# Fitting an antibody to a Rhodospirillales proteophosphoglycan: a study in mutations

Target, a proteophosphoglycan from Rhodospirillales (possibly one domain of it): MTEAPPDVDYPGRLPEYCGDLGIRIDRQGRWFYHGTPINRKEMVCLFASVLYRARDGGYLLITPGEMGRIEVEDVPFLAVEMFTCGSGREMVVSFRTNMDEMVTVDTGHPLRIAEVEGSGEPSPYVTVRNGIEARLTRSVYYELVALGWEEDREGETVYGLWSSGSFFPLGRLDLPD

Starting antibody, heavy and light variable domains: VH: EVQLVESGGGLVKPGGSLKLSCTASGFKFRSNGASWVRQTPEKRLEWVAFILEKIRLKYYPDTVKGRFTISRDNAENTLYLQMSSLKSEDTAIYYCARLENSYLKYWGLGTTLTVSS VL: DIQMTQSPSSLSASLGGRVTITCKASQDIYDQRAWYQHKPGKGPRLLIHYQNNLLPGIPSRFSGSGSGRDYSFSISNLEPEDVATYYCLQRSDPFSFGAGTKLELK

Modelled complex:
């Protein structure tokens, strides 16, 4: 029996599907091949450049000659440094990822705040590209939150910030009654 | 000029409780995050609590979680650390520090807690 | 938890000299680190964050370098006021300090 190739949004023809590649990315952004750490940053960056998200929510590496599935425990990237220019409603926020790529926060690369299972602690993400996110490290998240302000949105006071002309929520304030 | 002054340290028996205070001038605690960091007798620095008021975030390392509580009083511009179930390893100089650009930039002079029988 | 292994634990050097302190992280911290100076009777003083971003008022004779897990901090043209204990800090997840390096002048 042959396993059907995953459905994925890819420009051009899909190459041969080779199944599971034995690659795992953990919650700290570390890459493993069959349980052994991949320590060469150039190799990791190369793999990251050909990373795609399948429509079933899994992750693929796709080159012109072959494709295969990898395991990702949370998200494949981390946002490890923040940069801003402008202020107020004209601010633009960008992040450096652990792959040394830059991402500018806008409607195509939005912020998303989730909860860590079990603790309820916020877990912030930014979209890097189609279906691929980076998690902000805790200190980058604290830095981001420190730039925020209150906006009244749809009858609620929401704490967030502007980037690239759009407002991105970071949380809700407890309102005094 | 930003200044932070800690107080409330002293000698406490194991299992006891103590509340530290940190009064600020030159800024308001409600505007920025703040932290308590301790220096052990071995000269190690360890953070023990963090608060970011604007979204009511509080964090603690596992070594003190459930035993220590960070809080603030904005009317008095004062940061607190309530400590309970104290252990000998909690003996340290406790510093209050203000977060600026996600770094602990401004620090007080410290207040000493000794936990000993 | 990310551990920061700082060395050496103490240094003795001559006025006008140069010293280097190292920190090794237990995992990649992606340049998310800082260096602190601590003198008795005072609170710690932040010197450098990230690669080599000196805070305002910090002399250029202080510098930082490194990447991945391996980071270093240097003081050149040592002056008497540099006698202190120096700490590295990782701020990747969430915070932890190195054990410190006590600097003395000969």
């Amino acid at each position: 029996m042959t396993e059907a190739p995953p459905d994925v949004d890819y420009p051009g023809r899909l190459p041969e599907y080779c199944g599971d590649l034995g690659i795992r990315i953990d919650r700290q952004g570390r890459w493993f091949y069959h349980g052994t750490p991949i320590n060469r940053k150039e190799m990791v960056c190369l793999f990251a450049s050909v990373l795609y998200r399948a429509r079933d929510g899994g992750y693929l590496l796709i080159t012109p000659g072959e494709m295969g599935r990898i395991e990702v425990e949370d998200v494949p990237f981390l946002a490890v440094e923040m940069f801003t220019c402008g202020s107020g409603r004209e601010m633009v926020v960008s992040f450096r990822t652990n792959m040394d790529e830059m991402v500018t926060v806008d409607t195509g690369h939005p912020l998303r705040i989730a909860e860590v299972e079990g603790s309820g602690e916020p877990s912030p993400y930014v979209t890097v590209r189609n279906g691929i996110e980076a998690r902000l490290t805790r200190s980058v998240y604290y830095e981001l939150v420190a730039l925020g302000w209150e906006e009244d949105r749809e009858g609620e006071t929401v704490y967030g910030l502007w980037s690239s002309g759009s407002f991105f929520p970071l949380g809700r304030l407890d309102l005094p009654d | 000029e930003v200044q932070l002054v800690e107080s409330g340290g002293g000698l406490v028996k194991p299992g006891g409780s103590l509340k530290l205070s940190c009064t600020a001038s030159g800024f308001k605690f409600r505007s920025n995050g703040a932290s308590w960091v301790r220096q052990t007798p071995e000269k190690r620095l360890e953070w023990v609590a963090f608060i970011l008021e604007k979204i009511r975030l509080k964090y603690y390392p596992d070594t003190v979680k459930g035993r220590f509580t960070i809080s603030r009083d904005n009317a008095e511009n004062t940061l607190y650390l309530q400590m309970s179930s104290l252990k000998s390893e909690d003996t340290a100089i406790y510093y209050c520090a203000r977060l600026e650009n996600s770094y602990l930039k401004y620090w007080g002079l410290g207040t000493t807690l000794t936990v000993s029988s | 938890d990310i551990q920061m292994t700082q060395s050496p634990s103490s240094l003795s050097a001559s006025l006008g000299g140069r010293v280097t302190i190292t920190c090794k992280a237990s995992q990649d911290i992606y340049d998310q680190r800082a260096w602190y100076q601590h003198k008795p009777g005072k609170g710690p003083r932040l010197l450098i964050h990230y690669q080599n971003n000196l805070l305002p008022g910090i002399p250029s004779r202080f510098s930082g370098s490194g990447s991945g897990r391996d980071y270093s901090f240097s003081i050149s043209n040592l002056e008497p006021e540099d006698v202190a204990t120096y700490y590295c800090l990782q701020r990747s997840d969430p915070f932890s300090f190195g054990a410190g390096t006590k600097l003395e002048l000969k």

H: marks the antibody's heavy chain and L: its light chain; residues without a prefix belong to the target. Numbering runs sequentially along each chain. Nobody has measured binding here: the structures and the outcomes alike are a prediction model's output.

In the starting model, CDR-H2 covers a target helix. H:F50 and H:Y59 rest on Y142, H:L52 and H:I55 reach V145, H:L57 meets P122, and H:R56 forms a salt bridge with D174. The light chain covers a neighboring strand and the near end of the helix. L:Y30 sits among L78, V80 and N98, L:Q32 bonds to V80, T137 and S139, L:R91 pairs with E143, and L:D93 pairs with R138.

Each round mutates the current lead, and a variant replaces the lead only if its predicted binding is better.

## Round 1: L:Y30S/L:Y50R

In terms of predicted binding, is the L:Y30S/L:Y50R variant an improvement or a regression over the current lead?

Result: A regression, and by prediction a large one. In the lead, L:Y30 (CDR-L1) packs against L78, V80 and N98, and its side chain hydrogen-bonds to the backbone of Q28. L:Y50 (CDR-L2) packs on E81 and bonds to the backbone of V80. The model finds no reliable placement for either replacement. Serine is too small to fill a tyrosine's space, which may contribute, but the round cannot separate the two mutations.

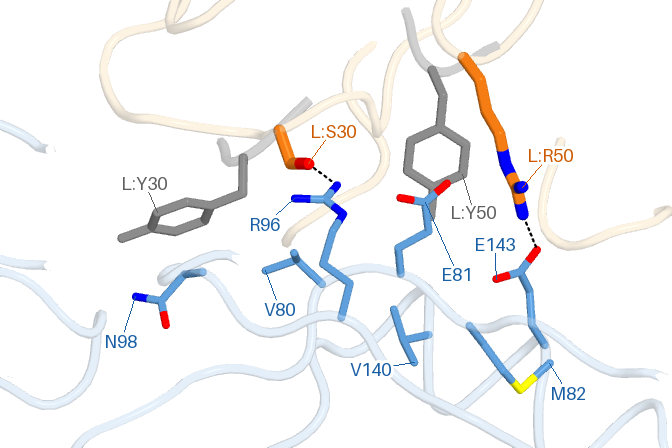
Close-up of L:Y30S/L:Y50R near V80, E81, R96 and N98, with the old side chains gray, the new ones orange and the target's residues blue. In every panel, a dashed line is a polar contact in that particular model; some don't hold up in repeat predictions, and the text doesn't count them.

## Round 2: L:Y30L/L:R91G

Should I prioritize L:Y30L/L:R91G when choosing which binders to make?

Result: No, deprioritize it; predicted binding falls far. Leucine at L:30 is still greasy but has neither the ring nor the hydroxyl of tyrosine. Glycine at L:91 (CDR-L3) has no side chain, so it cannot keep arginine's salt bridge with E143. Either loss could plausibly hurt. Neither new residue is placed with confidence, and the blame stays shared.

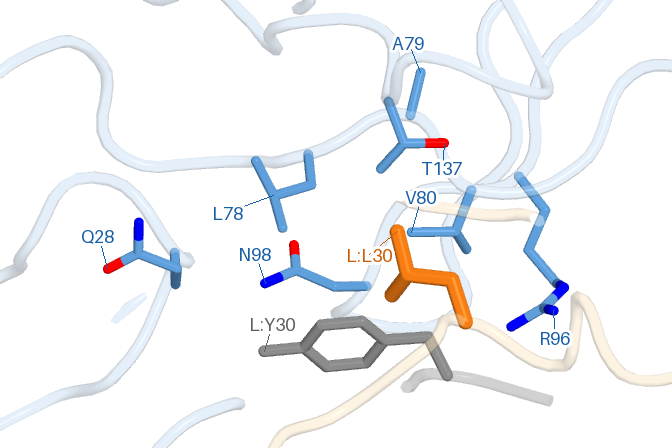
Close-up of L:Y30L, laid onto the earlier design's pose, with Q28, L78, V80 and N98.

## Round 3: H:L57E/L:D93E

Say what H:L57E/L:D93E does to the predicted interaction with the target.

Result: It tightens the interaction, the model predicts, and both mutations are carried forward. H:E57 (CDR-H2) still packs on P122, as leucine did. L:E93 (CDR-L3) only grazes R135 and R138, where aspartate had a salt bridge with R138. Elsewhere, H:K58 gains a salt bridge with D177, and H:L52 now packs on Y141. These distant gains may help, but the contacts at the mutated positions do not explain the result.

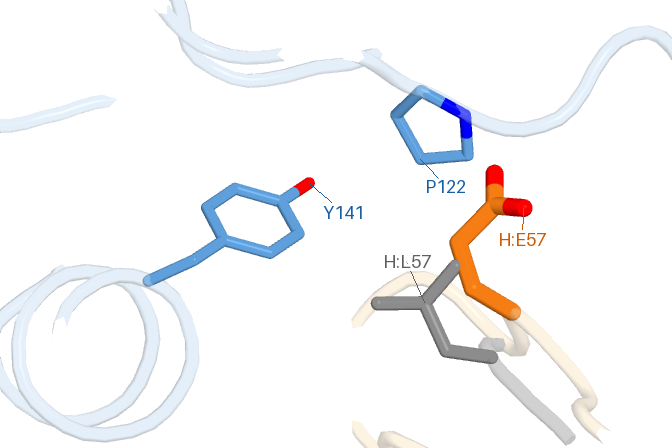
Close-up of H:L57E with P122 and Y141.

## Round 4: H:R56F/L:Y30L

Does H:R56F/L:Y30L render the binder less effective at binding the target?

Result: Yes, much less effective by prediction. In this lead H:R56 (CDR-H2) forms a salt bridge with D177, and L:Y30 packs on L78, V80 and N98. Phenylalanine has no charge to offer D177, and leucine again removes the ring at L:30. Neither new side chain settles into a trustworthy position, so the damage cannot be assigned to one of them.

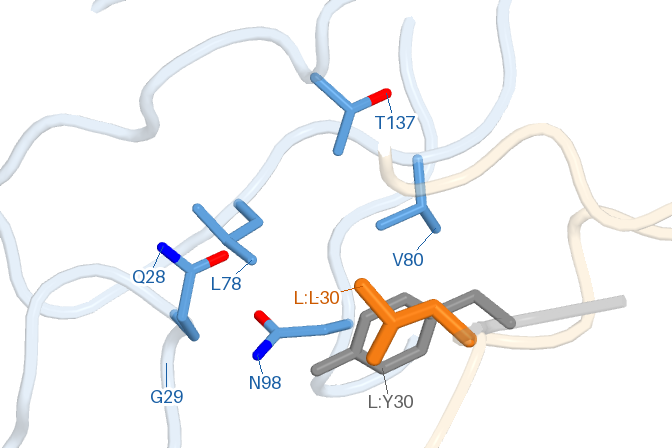
Close-up of L:Y30L with L78, V80, N98 and T137.

## Round 5: H:S102A/L:Q32R

Tag the H:S102A/L:Q32R variant with one of: better, worse, tie.

Result: Tie, by prediction. H:A102 (CDR-H3) keeps its packing on E143 but loses serine's hydrogen bond to the backbone of S139. L:R32 (CDR-L1) keeps the bond to the backbone of V80 and exchanges those to T137 and S139 for a salt bridge with E143. A loss on one chain and a gain on the other may roughly cancel.

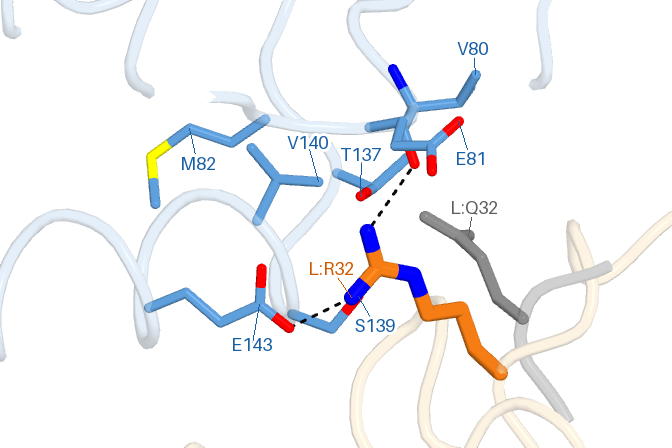
Close-up of L:Q32R with V80, T137, S139 and E143.

## Round 6: H:I55L/L:Q32R

Is the H:I55L/L:Q32R variant a predicted improvement or a regression over the current lead?

Result: An improvement, according to the model, and both mutations join the lead. H:L55 (CDR-H2) keeps isoleucine's contacts with V145 and Y159 and adds G171. L:R32 again forms a salt bridge with E143 and this time also keeps a bond to S139. The added charge pairing is a reasonable partial explanation, though the same arginine only tied beside H:S102A, so the credit stays shared.

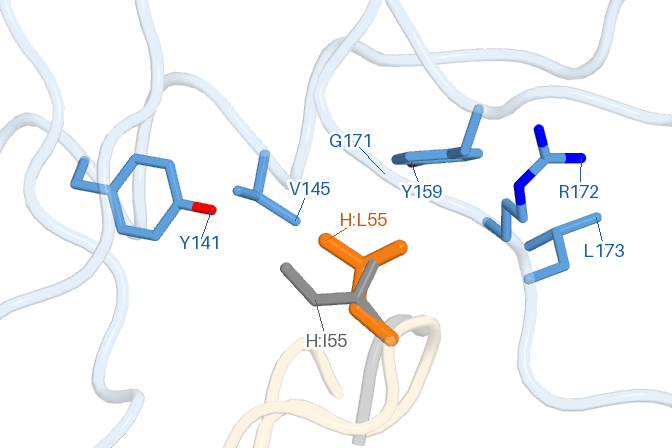
Close-up of H:I55L with V145, Y159, G171 and R172.

## Round 7: H:L55F/L:Y30F

Should I prioritize H:L55F/L:Y30F when choosing which binders to make?

Result: No, deprioritize it; predicted binding drops sharply. H:L55 packs on V145, Y159 and G171, and phenylalanine is bulkier, so crowding is possible. L:Y30F removes only a hydroxyl and keeps the ring that packs on V80 and N98. The model trusts neither new placement, and the contacts do not show which mutation does the harm.

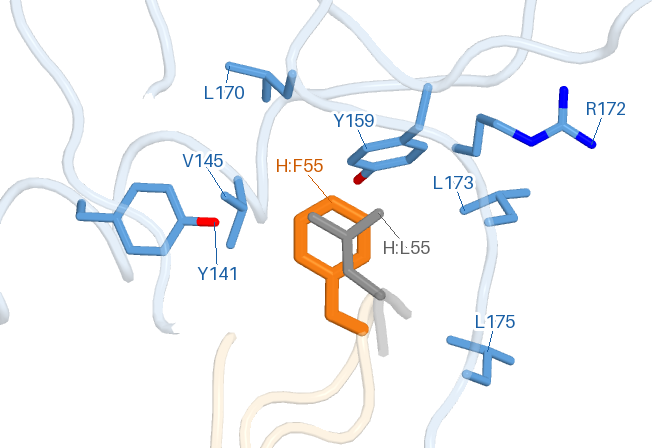
Close-up of H:L55F with Y141, V145, Y159 and R172.

## Round 8: H:L55Y/H:Y59K

Say what H:L55Y/H:Y59K does to the predicted interaction with the target.

Result: It loosens the interaction severely, in the model's estimate. H:L55 is again replaced by a larger aromatic residue. H:Y59, also in CDR-H2, packs on E121, P122 and R138, and lysine there gives up the ring and brings a positive charge to a spot that includes R138. Either change could be at fault, and neither residue gets a dependable pose.

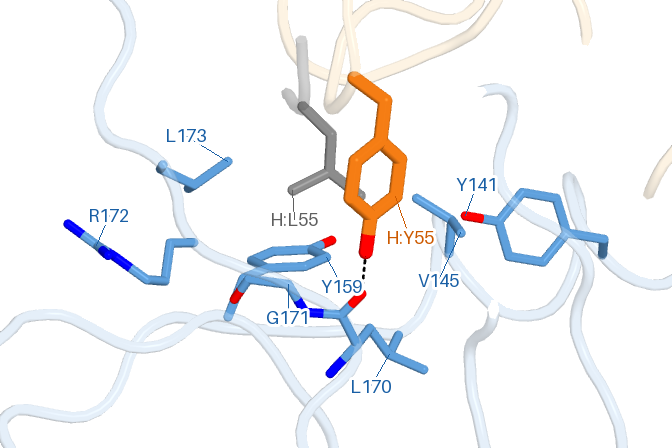
Close-up of H:L55Y with V145, Y159, G171 and R172.

## Round 9: H:R56I/L:R91Y

Does H:R56I/L:R91Y render the binder less effective at binding the target?

Result: No, far more effective by prediction, and both mutations are carried forward. H:I56 gives up arginine's salt bridge with D174 but packs on R172 and D174, and its backbone pairs with that of R172. L:Y91 loses the salt bridge with E143 and makes only slight contact with S139. Elsewhere, H:K54 gains a salt bridge with E150. The new contacts around H:56 may matter most, but no variant tests either mutation alone.

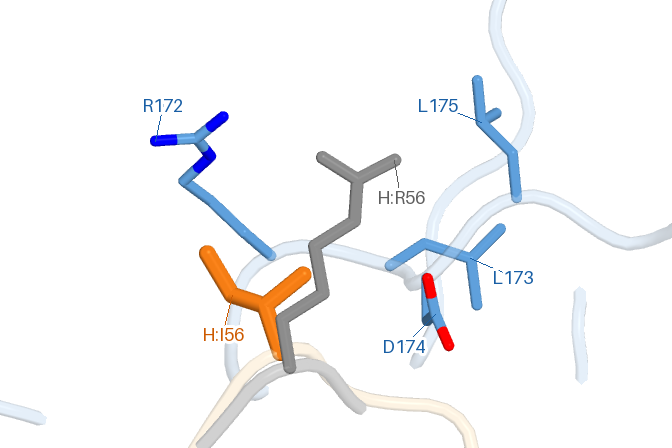
Close-up of H:R56I with R172, L173, D174 and L175.

## Round 10: H:S31D/H:N101I

Tag the H:S31D/H:N101I variant with one of: better, worse, tie.

Result: Tie, as predicted. H:31 (CDR-H1) has no steady target contact with either residue. H:N101 (CDR-H3) skims Y142, E143 and A146, while isoleucine packs on E143. Meanwhile H:S102 loses its own packing and hydrogen bond with E143, so one contact may simply replace another.

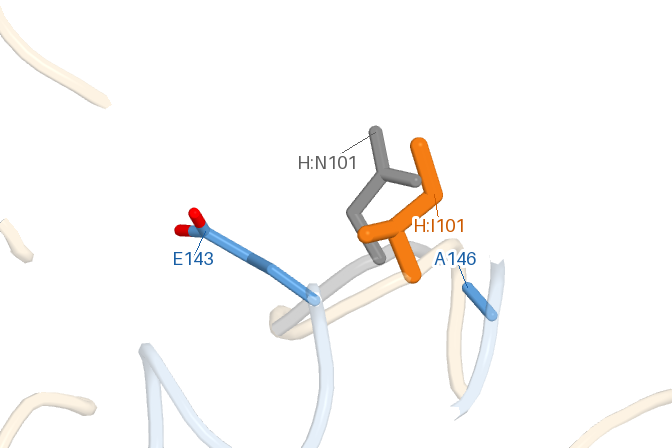
Close-up of H:N101I with E143 and A146.

## Round 11: H:R30K/H:N101I

In terms of predicted binding, is the H:R30K/H:N101I variant an improvement or a regression over the current lead?

Result: Neither; it is predicted to perform on par. H:R30 (CDR-H1) has a salt bridge with E150, a bond to the backbone of D174, and packing on L175 and P176. Lysine keeps the positive charge but only brushes D174. H:I101 packs on E143 as before, and H:S102 again lets go of that residue. The contacts alone do not explain why losing so much at H:30 costs nothing.

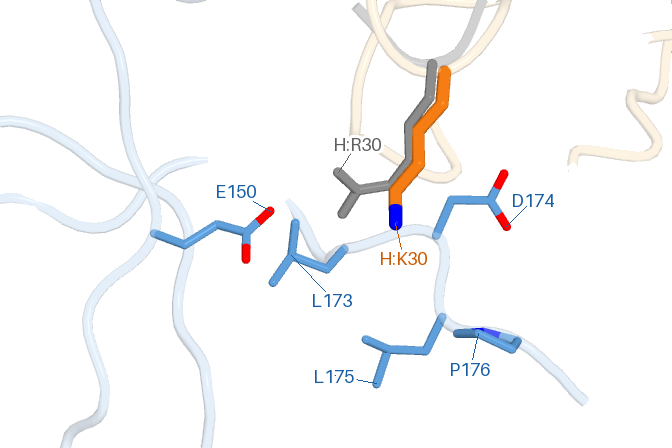
Close-up of H:R30K with E150, D174, L175 and P176.

## Round 12: H:Y59R/H:L99V

Should I prioritize H:Y59R/H:L99V when choosing which binders to make?

Result: No particular reason; predicted binding is unchanged. H:R59 gains a salt bridge with E121 but sits close to R138, which carries the same charge. H:V99 (CDR-H3) is smaller than leucine and loses the packing on Y142. Attraction to E121 may offset these costs.

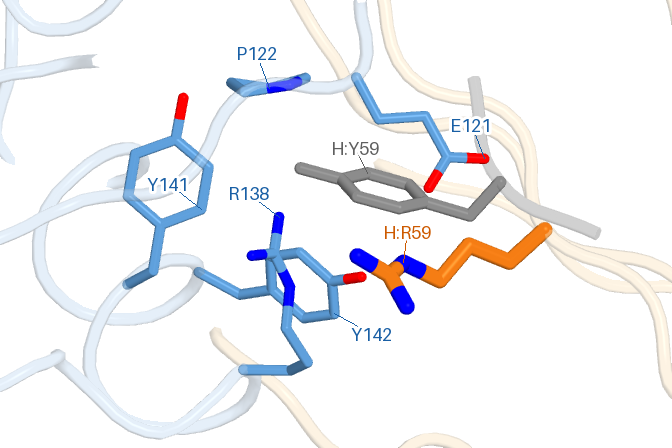
Close-up of H:Y59R with E121, P122, R138 and Y142.

## Round 13: H:K54N/L:Y50R

Say what H:K54N/L:Y50R does to the predicted interaction with the target.

Result: Nothing notable; the interaction is expected to hold. H:N54 (CDR-H2) loses lysine's salt bridge with E150 but still packs on Y159, adds a hydrogen bond to it, and keeps its backbone pairing with D174. L:R50 replaces tyrosine's hydrogen bond to E81 with a salt bridge, a natural match of opposite charges.

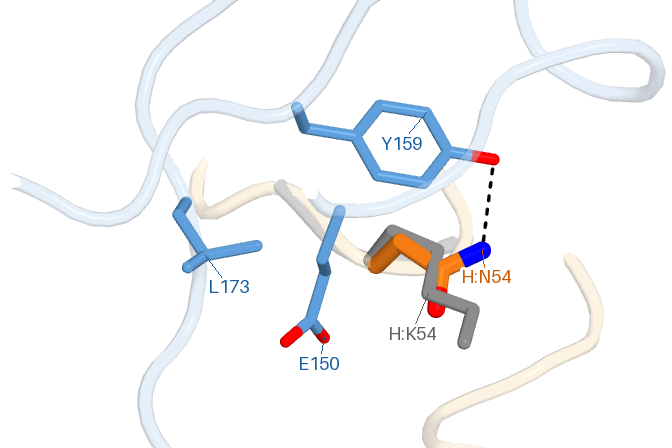
Close-up of H:K54N with E150, Y159 and L173.

## Round 14: H:R30K/H:N101G

Does H:R30K/H:N101G render the binder less effective at binding the target?

Result: No; equally effective, by prediction. H:K30 moves its salt bridge from E150 to D177, and either acid can pair with a positive side chain. H:G101 still grazes Y142 and E143, much as asparagine did, which suggests that this side chain contributes little.

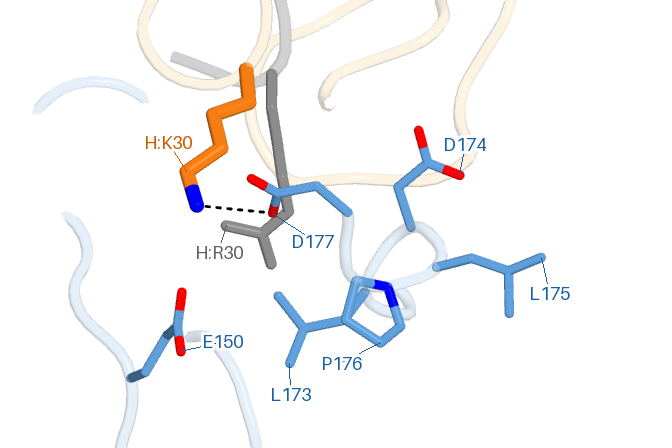
Close-up of H:R30K with E150, D174, P176 and D177.

## Round 15: H:L99Y/L:F95P

Tag the H:L99Y/L:F95P variant with one of: better, worse, tie.

Result: Tie, in the model's ranking. H:Y99 packs on Y142 just as leucine does. L:F95 (CDR-L3) only skims Y142 in the lead, and proline has no steady contact, so there was probably little to lose.

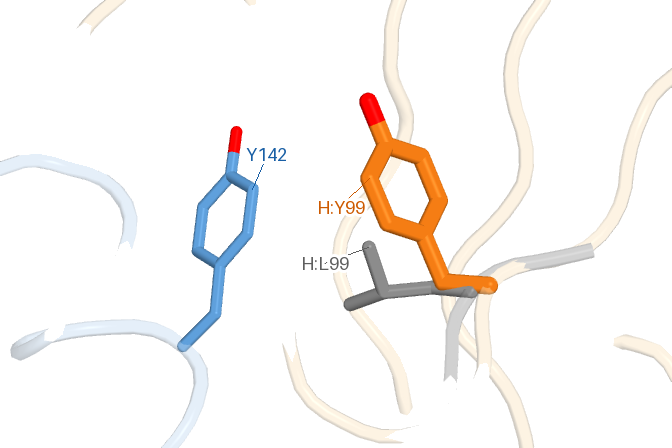
Close-up of H:L99Y with Y142.

## The final design

The lead from round 9 remains the best. It carries H:I55L, H:R56I, H:L57E, L:Q32R, L:R91Y and L:D93E, and is predicted to bind far better than the starting antibody.

Final antibody, heavy and light variable domains: VH: EVQLVESGGGLVKPGGSLKLSCTASGFKFRSNGASWVRQTPEKRLEWVAFILEKLIEKYYPDTVKGRFTISRDNAENTLYLQMSSLKSEDTAIYYCARLENSYLKYWGLGTTLTVSS VL: DIQMTQSPSSLSASLGGRVTITCKASQDIYDRRAWYQHKPGKGPRLLIHYQNNLLPGIPSRFSGSGSGRDYSFSISNLEPEDVATYYCLQYSEPFSFGAGTKLELK

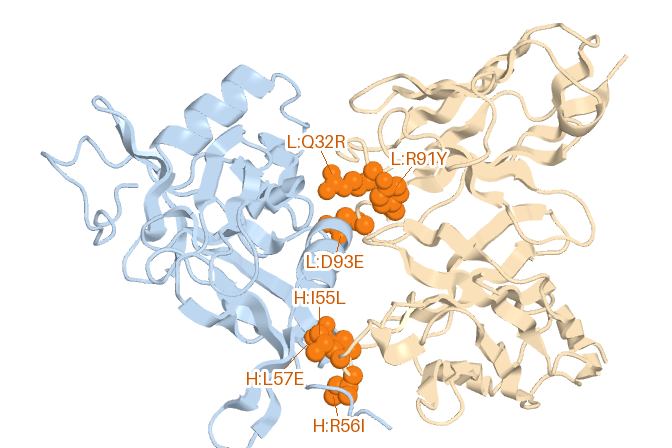
The whole final complex, with the target pale blue, the binder pale orange and the side chains that differ from the start shown as orange spheres.

## What this target wants from a binder

The predictions favor a CDR-H2 that lays greasy side chains over Y142, V145 and Y159. At H:55 they favor a mid-sized aliphatic residue: leucine is in the final design, while both rounds with an aromatic there failed badly, though each had a second mutation. At H:56, isoleucine suits the stretch around R172 and D174; phenylalanine failed, but only beside L:Y30L. Glutamate works at H:57, where it meets P122 and Y141.

On the light chain, the predictions favor keeping L:Y30 against V80 and N98. Serine, leucine and phenylalanine all appeared in rounds that fell far, always with a partner. L:Y50R is an unlikely culprit in round 1, since it later tied. Arginine suits L:32, where it can pair with the acids E81 and E143. With it in place, L:91 can apparently do without its own positive charge.

The acidic residues E150, D174 and D177 welcome positive charge, and H:30 accepts arginine or lysine. Other positions look forgiving: H:54 takes lysine or asparagine, H:99 takes leucine, valine or tyrosine, and H:101 takes asparagine, isoleucine or glycine. H:59 tolerates tyrosine or arginine, while lysine there remains in doubt because it was tried only beside H:L55Y. What the predictions advise against is putting bulky rings at H:55 or disturbing L:Y30.